The C-terminal zinc-finger domain of DNA topoisomerase I from Vibrionaceae poses a problem of mixed chemistry. The site is made mostly of loops, where acidic and basic side chains lie among cysteines and aromatic rings. A binder must meet both kinds of charge while also fitting the nonpolar surface between them.

The target sequence is: MFIGCESYPECHYIAHMDEEQPQKQIACPACSKGNLVERKSRYGKVFHACDSYPKCDFALNTEPVEGECQECGFKLLTKKKSGLVCADRKCQAVQK

The starting binder is a 120-residue nanobody: QVQLQESGGGLVQAGGSLRLSCAASGSTSRYHSWGWYRQAPGKQRELVAAILRTGRTKYANSVKGRFTISRDNAANTVYLQMNSLKPEDTAVYYCNVDRYNPDGEPYDYWGQGTQVTVSS

The predicted pose of the binder on its target:
Amino acid sequence: MFIGCESYPECHYIAHMDEEQPQKQIACPACSKGNLVERKSRYGKVFHACDSYPKCDFALNTEPVEGECQECGFKLLTKKKSGLVCADRKCQAVQK
Amino acid sequence: QVQLQESGGGLVQAGGSLRLSCAASGSTSRYHSWGWYRQAPGKQRELVAAILRTGRTKYANSVKGRFTISRDNAANTVYLQMNSLKPEDTAVYYCNVDRYNPDGEPYDYWGQGTQVTVSS
Repeated sequence: MFIGCESYPECHYIAHMDEEQPQKQIACPACSKGNLVERKSRYGKVFHACDSYPKCDFALNTEPVEGECQECGFKLLTKKKSGLVCADRKCQAVQK
Repeated sequence: QVQLQESGGGLVQAGGSLRLSCAASGSTSRYHSWGWYRQAPGKQRELVAAILRTGRTKYANSVKGRFTISRDNAANTVYLQMNSLKPEDTAVYYCNVDRYNPDGEPYDYWGQGTQVTVSS
């Protein structure tokens, strides 16, 4: 049975599990209770978002990389032109 | 929707201190990074301090050792303690919290700002 929420920002239920992937999922670095899942925007752009939306709205529109930021300890990195960086937008420390 | 309210600004003599507050109202999340930014007349807005989801803090070089950011997650409030103030710290100070829209794009919420004026 699926219990769902169609409205933002406050939702009491999660309607659907997105699970066609038996592979390891990346735990959401913001809430630690959900996992990042691949989604498409209304404009066809691929991004990754926490499956506990709307309770957790963390998202990343660059490639997620498992790892812990050496600067702040945030548990997600991402690839950018400058190299591997912290996925927290207010950190973005380059990893060494 | 989140609304942010800055307070605590004012006029202070050089060398003095001020404590800024930023309270969030409406629907909130405790799992967001917060920042304080400032903008002086004719200048670009710059990040002054951030407190990250992990609790780690970051500071602009110009304020390191003088400013301290902190937060009270239960009160959904962040603070900026500003010590040893200098005339070049004069600016409108804004707080900001990182959010994302349903299409996964950054959607920042900003406060209206609070003026800090440091006289020499």

Residues are numbered sequentially along each chain, without an antibody numbering scheme. All structures and outcomes here come from computer prediction, and nothing is measured in a lab. Each round makes one or more swaps in the reference, the best design so far. Residues belong to the binder unless marked as the target's.

What does Asp98Gln, in CDR3, do to the starting design?

Result: Predicted affinity falls sharply. Asp98 forms salt bridges with the target's Arg89 and Lys90, despite lying near the like charge of target Asp88. With neutral glutamine, no reliable bound structure emerges. The two salt bridges probably outweigh the nearby repulsion.

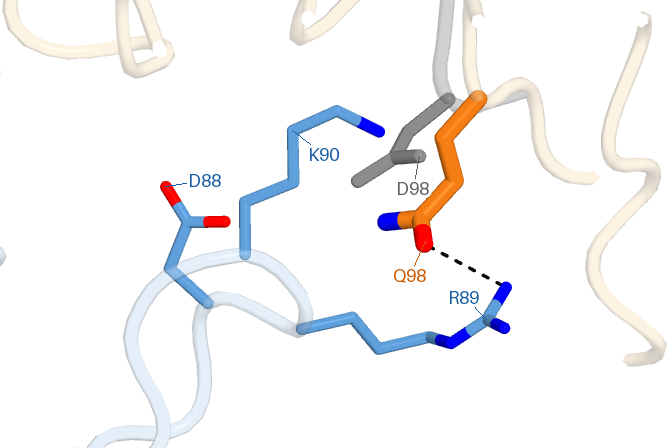
Asp98Gln is shown with target Asp88, Arg89 and Lys90, with the old side chain gray, the new one orange and target residues blue. Here and below, any dashes link polar atoms that lie close in one sampled model; some don't hold up in repeat predictions, and the text doesn't count them.

How does the binder fare with Ser29Asp and Ser33Lys in CDR1, plus Leu52Ser in CDR2?

Result: The trio brings a large fall in predicted affinity. Ser29 has no consistent contact, but Ser33 hydrogen-bonds to target Asp88, and Leu52 rests against target Cys72, Lys90 and Cys91. The variant cannot be placed with confidence. Lost nonpolar bulk or an added positive charge near target Lys90 could be responsible, but the swaps cannot be separated.

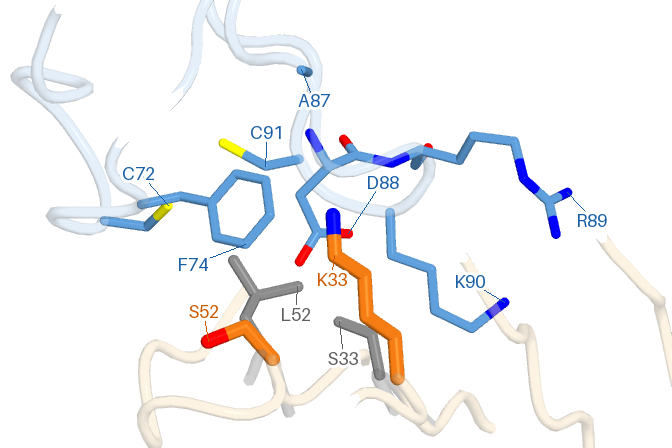
Leu52Ser and Ser33Lys are laid onto the earlier design's pose, near target Cys72, Asp88, Lys90 and Cys91.

What follows from Pro102Gly in CDR3?

Result: Predicted affinity rises greatly, and this variant becomes the reference. Proline only grazes target Phe47 and Tyr53, and glycine only grazes the latter. Next door, however, the Asn101 backbone gains a hydrogen bond to target Tyr53, while a few contacts elsewhere lapse, including Ser33's bond to target Asp88. Glycine may let the loop take a shape that rigid proline forbids.

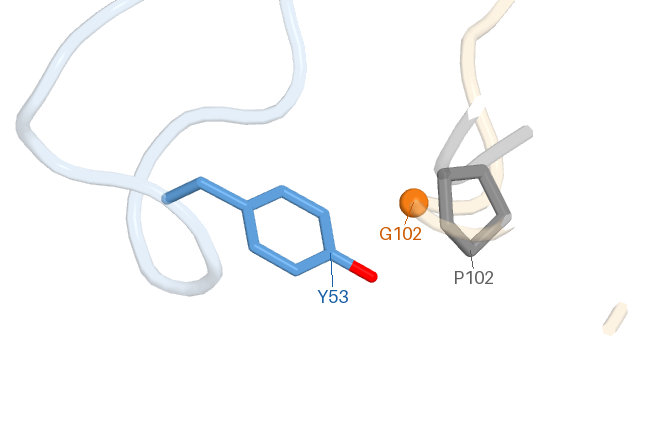
Pro102Gly is shown beside target Tyr53.

What about Gly102Ser at the same position?

Result: Predicted affinity falls. Serine does make contact with target Tyr53, but the backbones of Arg53 and of target Lys90 lose hydrogen bonds across the interface, while Ser33 and Tyr37 regain some. The contacts give no clear verdict, although glycine's lead over both serine and proline suggests that backbone freedom matters here.

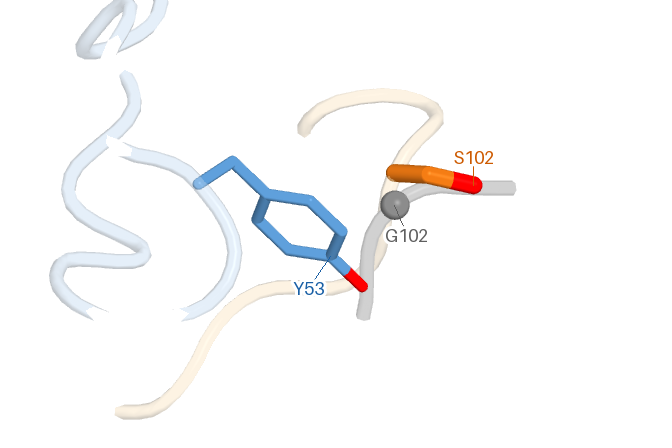
Gly102Ser is shown beside target Tyr53.

How does Ser33Gly, in CDR1, compare with the reference?

Result: It lowers predicted affinity. In this reference Ser33 only brushes target Asp88 and Lys90, and glycine keeps just the faint contact with the lysine. Thr54 also leaves target Gly73. These small changes explain little, though glycine does remove a hydroxyl that reaches target Asp88 in related designs.

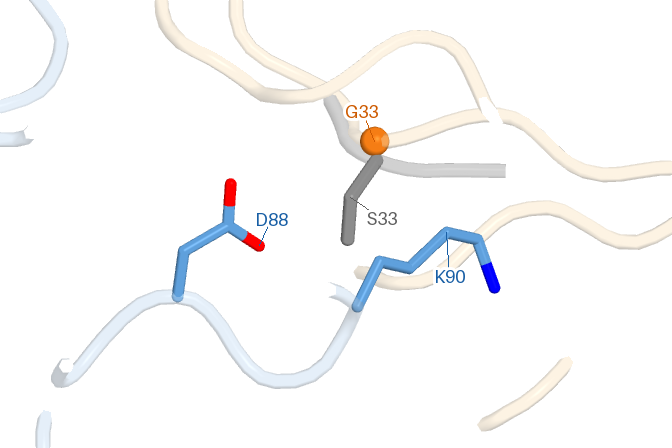
Ser33Gly is shown with target Asp88 and Lys90.

What happens with Arg53Ile in CDR2?

Result: Predicted affinity rises, making this the new reference. Arg53 lies against target Phe58, Phe74 and Asp88, with a backbone hydrogen bond to the aspartate. Isoleucine keeps all of these and adds target Ala30, while Ser33 recovers its bond to target Asp88. A branched hydrocarbon plausibly suits this largely nonpolar patch better than a long, charged side chain.

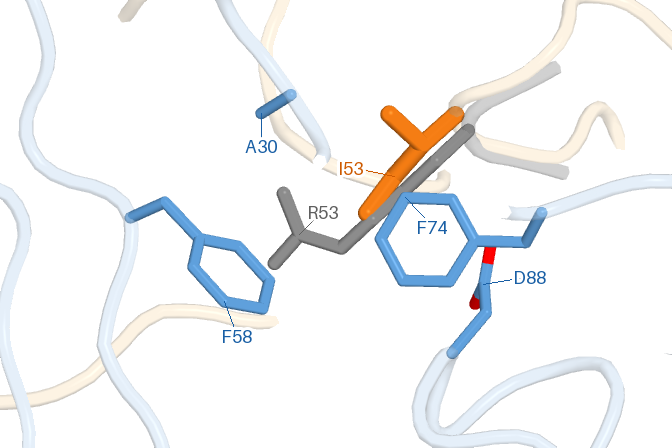
Arg53Ile is shown among target Ala30, Phe58, Phe74 and Asp88.

What is the effect of Leu52Phe, one position back?

Result: Predicted affinity holds about level, so leucine stays. Both side chains lie against target Cys72, Asp88, Lys90 and Cys91. There seems to be room for a ring, but it finds no additional partner.

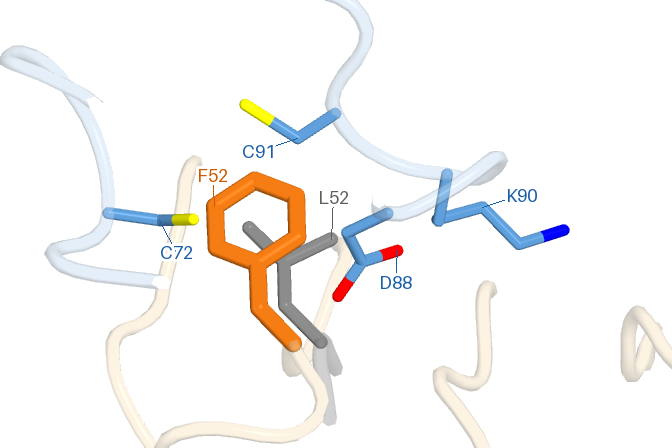
Leu52Phe is shown with target Cys72, Asp88, Lys90 and Cys91.

And what of Leu52Asp?

Result: Here predicted affinity falls steeply. Aspartate holds none of leucine's contacts, the binder shifts position, and Tyr31 leaves target Ala30, Cys31 and Cys56. A short, charged side chain is probably a poor cover for cysteine sulfurs and the hydrocarbon stem of a lysine, especially with target Asp88 close by.

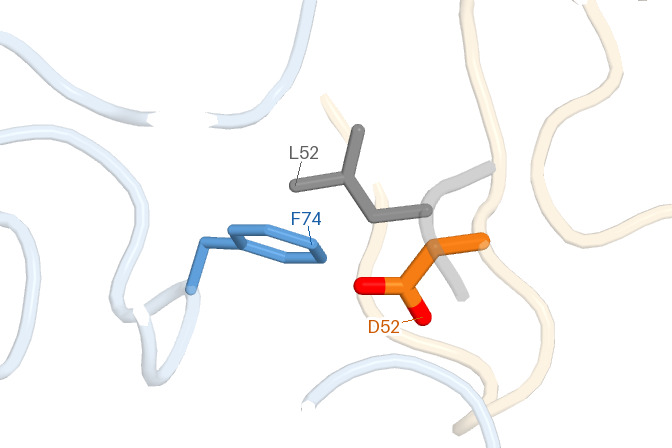
Leu52Asp is shown near target Phe74, with the old binder laid onto the new pose.

Where does Leu52Tyr leave the design?

Result: Predicted affinity is essentially unchanged, and the reference stands. Tyrosine meets the same target residues as leucine and phenylalanine. Taken together, the variants suggest that position 52 needs a sizeable, mostly nonpolar side chain, with some latitude in shape.

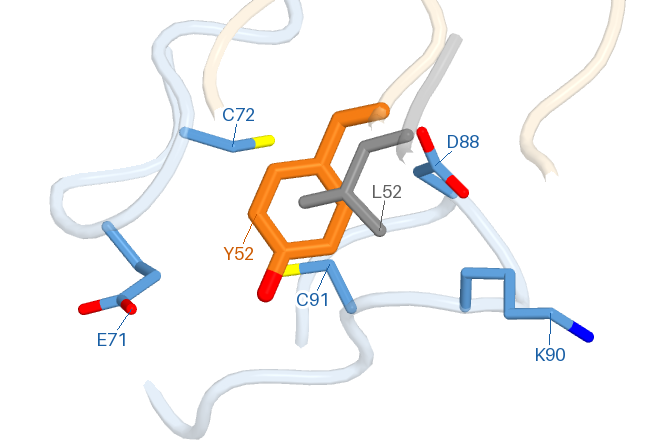
Leu52Tyr is shown with target Glu71, Cys72, Asp88, Lys90 and Cys91.

What does His32Lys do in CDR1?

Result: The swap causes a fall in predicted affinity. His32 sits against target Asp57 and hydrogen-bonds to it. Lysine could in principle form a salt bridge there, yet it makes no lasting contact, and Tyr100 loses its hold on target Asn61 and Arg89. Histidine's compact ring may place a hydrogen-bonding group where a flexible lysine does not.

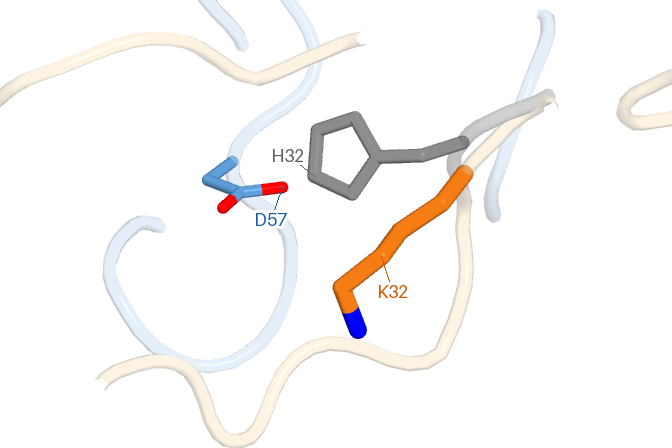
His32Lys is shown beside target Asp57.

What comes of combining Arg30Ser and His32Thr in CDR1 with Ile53Arg in CDR2?

Result: Predicted affinity falls a long way. Position 30 has no stable contact before or after. Thr32 loses histidine's bond to target Asp57, and Arg53 gives up packing against target Ala30 and Asp88. Both losses agree with earlier rounds, though each swap's share is unknown.

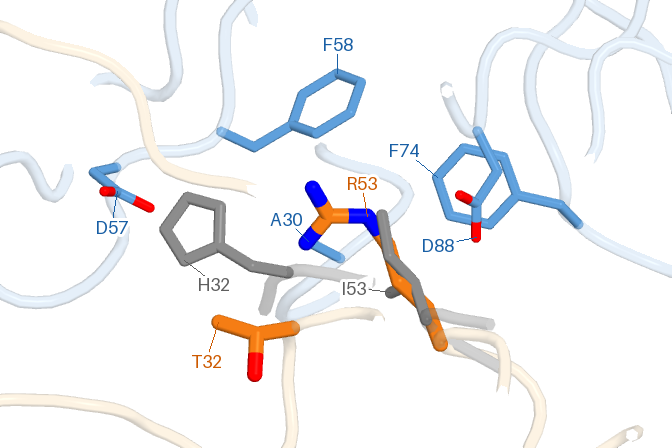
Ile53Arg and His32Thr are shown with target Ala30, Asp57, Phe58, Phe74 and Asp88.

How do Ser33Arg and Gly35Leu in CDR1 work out alongside Tyr100Phe in CDR3?

Result: Together they produce a steep fall in predicted affinity. Arg33 forms a salt bridge with target Asp88 but also approaches the positive charge of target Arg89. Leu35 presses against target Lys90, which loses its hydrogen bond from Asn96. Phe100 keeps target Ala59 and Arg89 but releases Leu60 and Asn61 on the same chain. Crowding around the lysine is one possible cause among several.

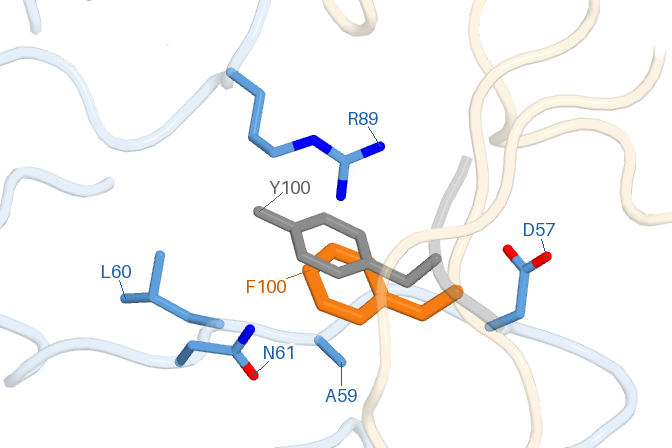
Tyr100Phe is shown with target Asp57, Ala59, Leu60, Asn61 and Arg89.

What about Ser33Gln, Ile53Thr and Arg99Ile, one swap in each CDR?

Result: Predicted affinity ends up far lower. Gln33 lacks serine's hydrogen bond to target Asp88. Thr53 adds one to that residue, but loses packing against it and against target Ala30 and Phe58. Ile99 gives up arginine's salt bridge with target Asp57. With losses in all three loops, no single swap can take the blame.

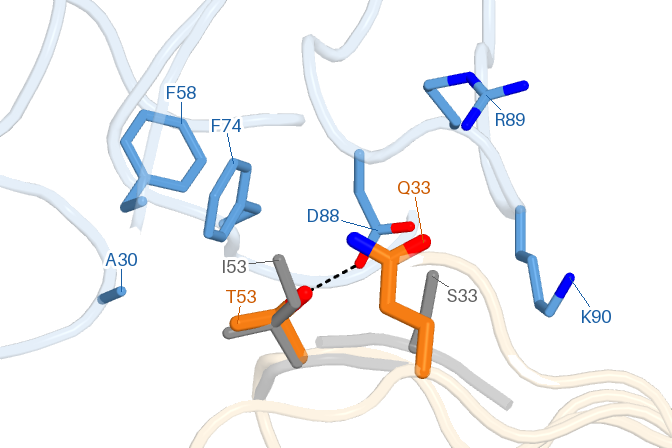
Ile53Thr and Ser33Gln are shown with target Ala30, Phe58, Phe74, Asp88, Arg89 and Lys90.

What difference does Trp34Gln make in CDR1?

Result: Predicted affinity hardly moves, and tryptophan stays. Either residue makes only glancing contact with target Lys90. This tryptophan normally faces a nanobody's core, so a neutral outcome for the interface does not show that the fold would stay stable.

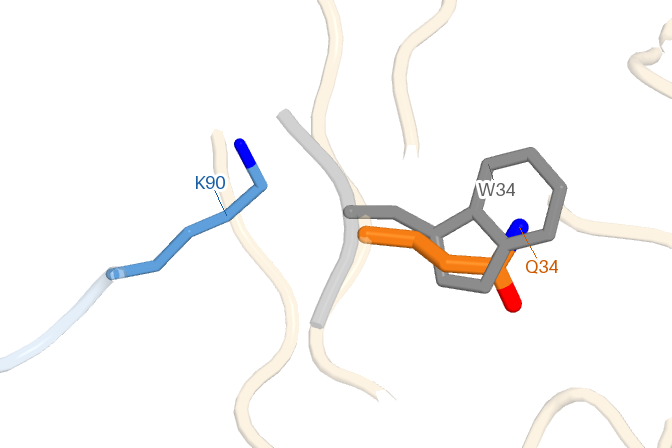
Trp34Gln is shown near target Lys90.

How does the design respond to Tyr31Gln in CDR1, with Tyr100Val and Asp108Ser in CDR3?

Result: Predicted affinity rises, and all three swaps enter the reference. Gln31 drops tyrosine's contacts with target Ala30, Cys31 and Cys56. Val100 rests on target Asp57, leaving the target's Ala59, Leu60, Asn61 and Arg89, and Ser108 gives up a salt bridge with that arginine. Meanwhile Glu105 reaches target Ser41 and Phe47, and Pro106 reaches target Ala59. CDR3 appears to settle differently, which may repay the losses, but the gain belongs to the set as a whole.

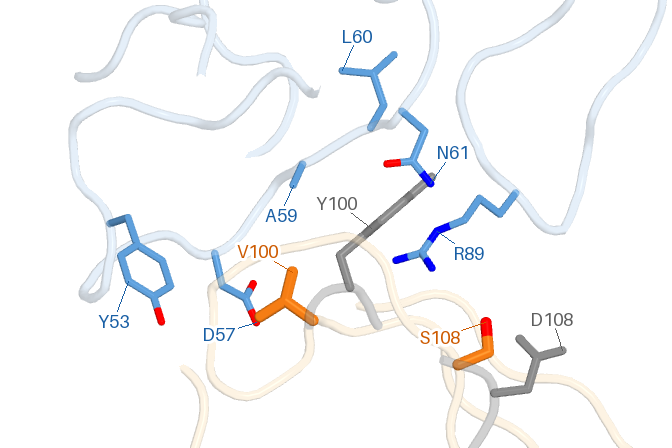
Tyr100Val and Asp108Ser are shown with target Tyr53, Asp57, Ala59, Leu60, Asn61 and Arg89.

What does Arg99Tyr bring to CDR3?

Result: There is little change in predicted affinity, so arginine is kept. Its salt bridge with target Asp57 and backbone hydrogen bond to target Arg89 give way to faint contacts. Ser27 now bonds to target Asp57, and Ser33 to the backbone of target Lys90, which may compensate.

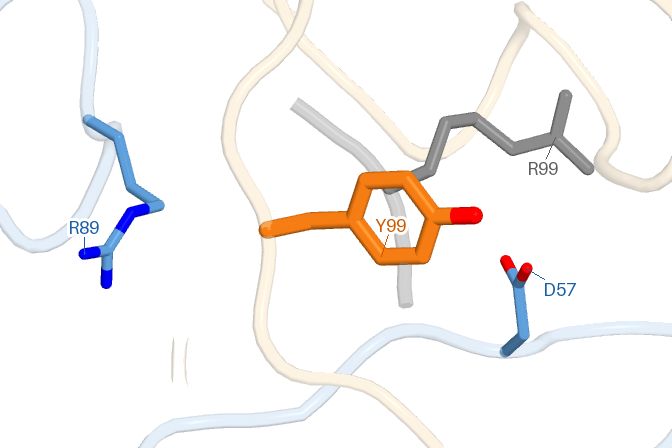
Arg99Tyr is shown with target Asp57 and Arg89.

How does Pro106Val fare, further along that loop?

Result: Predicted affinity stays about the same, and the swap is not carried forward. Proline lies across target Ala59, Leu60 and Asn61, whereas valine meets target Arg89 in a shifted pose. Gln31 gains contacts with target Lys55 and Cys56 as Asp98 loses some packing. The two arrangements seem comparable.

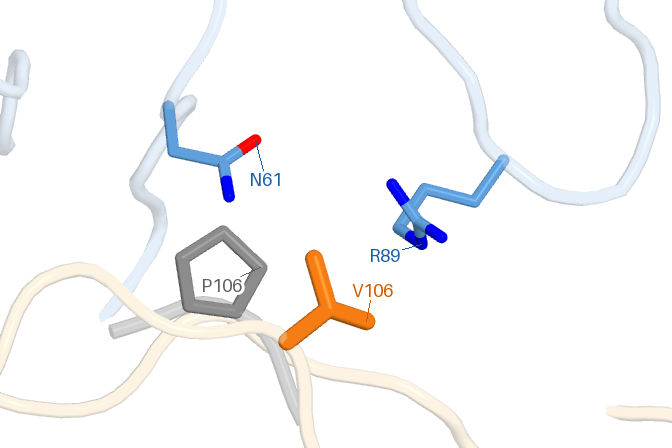
Pro106Val is shown with target Asn61 and Arg89, with the old binder laid onto the new pose.

What happens with Gly35Phe, at the end of CDR1?

Result: A large fall in predicted affinity follows. Gly35 sits just within reach of target Lys90, and with phenylalanine no dependable complex is predicted. The ring probably takes up space that the lysine needs.

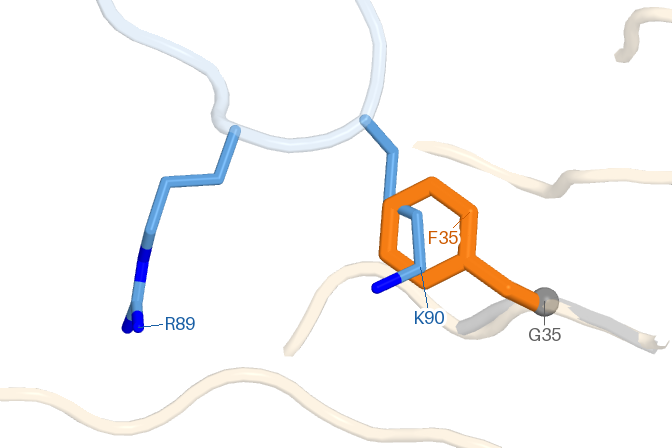
Gly35Phe is laid onto the earlier design's pose, with target Arg89 and Lys90.

And how does Gly35Asp compare?

Result: Predicted affinity falls. Aspartate forms a salt bridge with target Lys90, but the binder shifts, Ala50 loses contact with that lysine, and Asp98 no longer lies against target Arg89. Along with the leucine and phenylalanine variants, this suggests that open space here is worth more than an added contact.

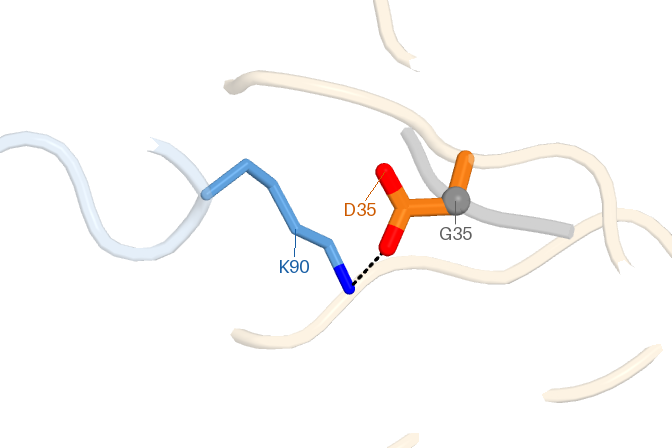
Gly35Asp is shown beside target Lys90.

The best design overall carries Tyr31Gln, Arg53Ile, Tyr100Val, Pro102Gly and Asp108Ser. Its predicted affinity is far above that of the start, and its interface is modelled with confidence.

Its sequence is: QVQLQESGGGLVQAGGSLRLSCAASGSTSRQHSWGWYRQAPGKQRELVAAILITGRTKYANSVKGRFTISRDNAANTVYLQMNSLKPEDTAVYYCNVDRVNGDGEPYSYWGQGTQVTVSS

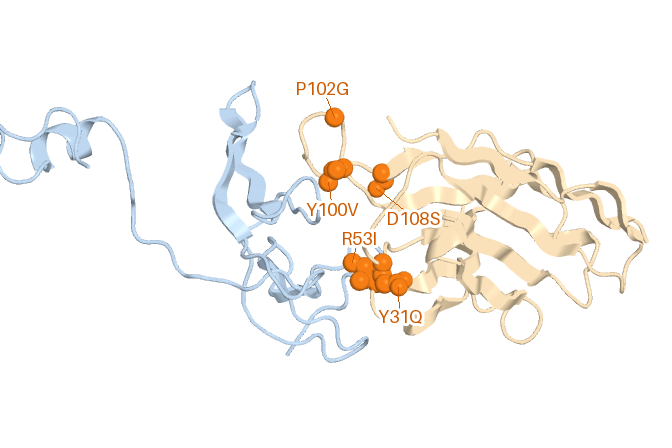
The whole final complex is shown with the target pale blue, the binder pale orange and the side chains that differ from the start as orange spheres.

The predictions favor a binder built around the target's Asp88, Arg89 and Lys90. An acidic residue at binder position 98 pairs with this stretch, Asn96 hydrogen-bonds to the lysine, a small hydroxyl at 33 meets the aspartate, and glycine at 35 leaves room. In CDR2, they favor leucine or an aromatic ring at 52, against target Cys72 and Cys91, and isoleucine at 53, against target Phe74. CDR3 does best with glycine at 102, while positions 99 and 106 allow some variation. Gln31, Val100 and Ser108 are supported only as a group.

The predictions weigh against neutralizing Asp98, placing an acid at 52, filling the space at 35, or trading His32 for lysine. New salt bridges deserve caution too, since variants that gain one at 33 or 35 still fall in predicted affinity, apparently because a charge has to fit as well as attract.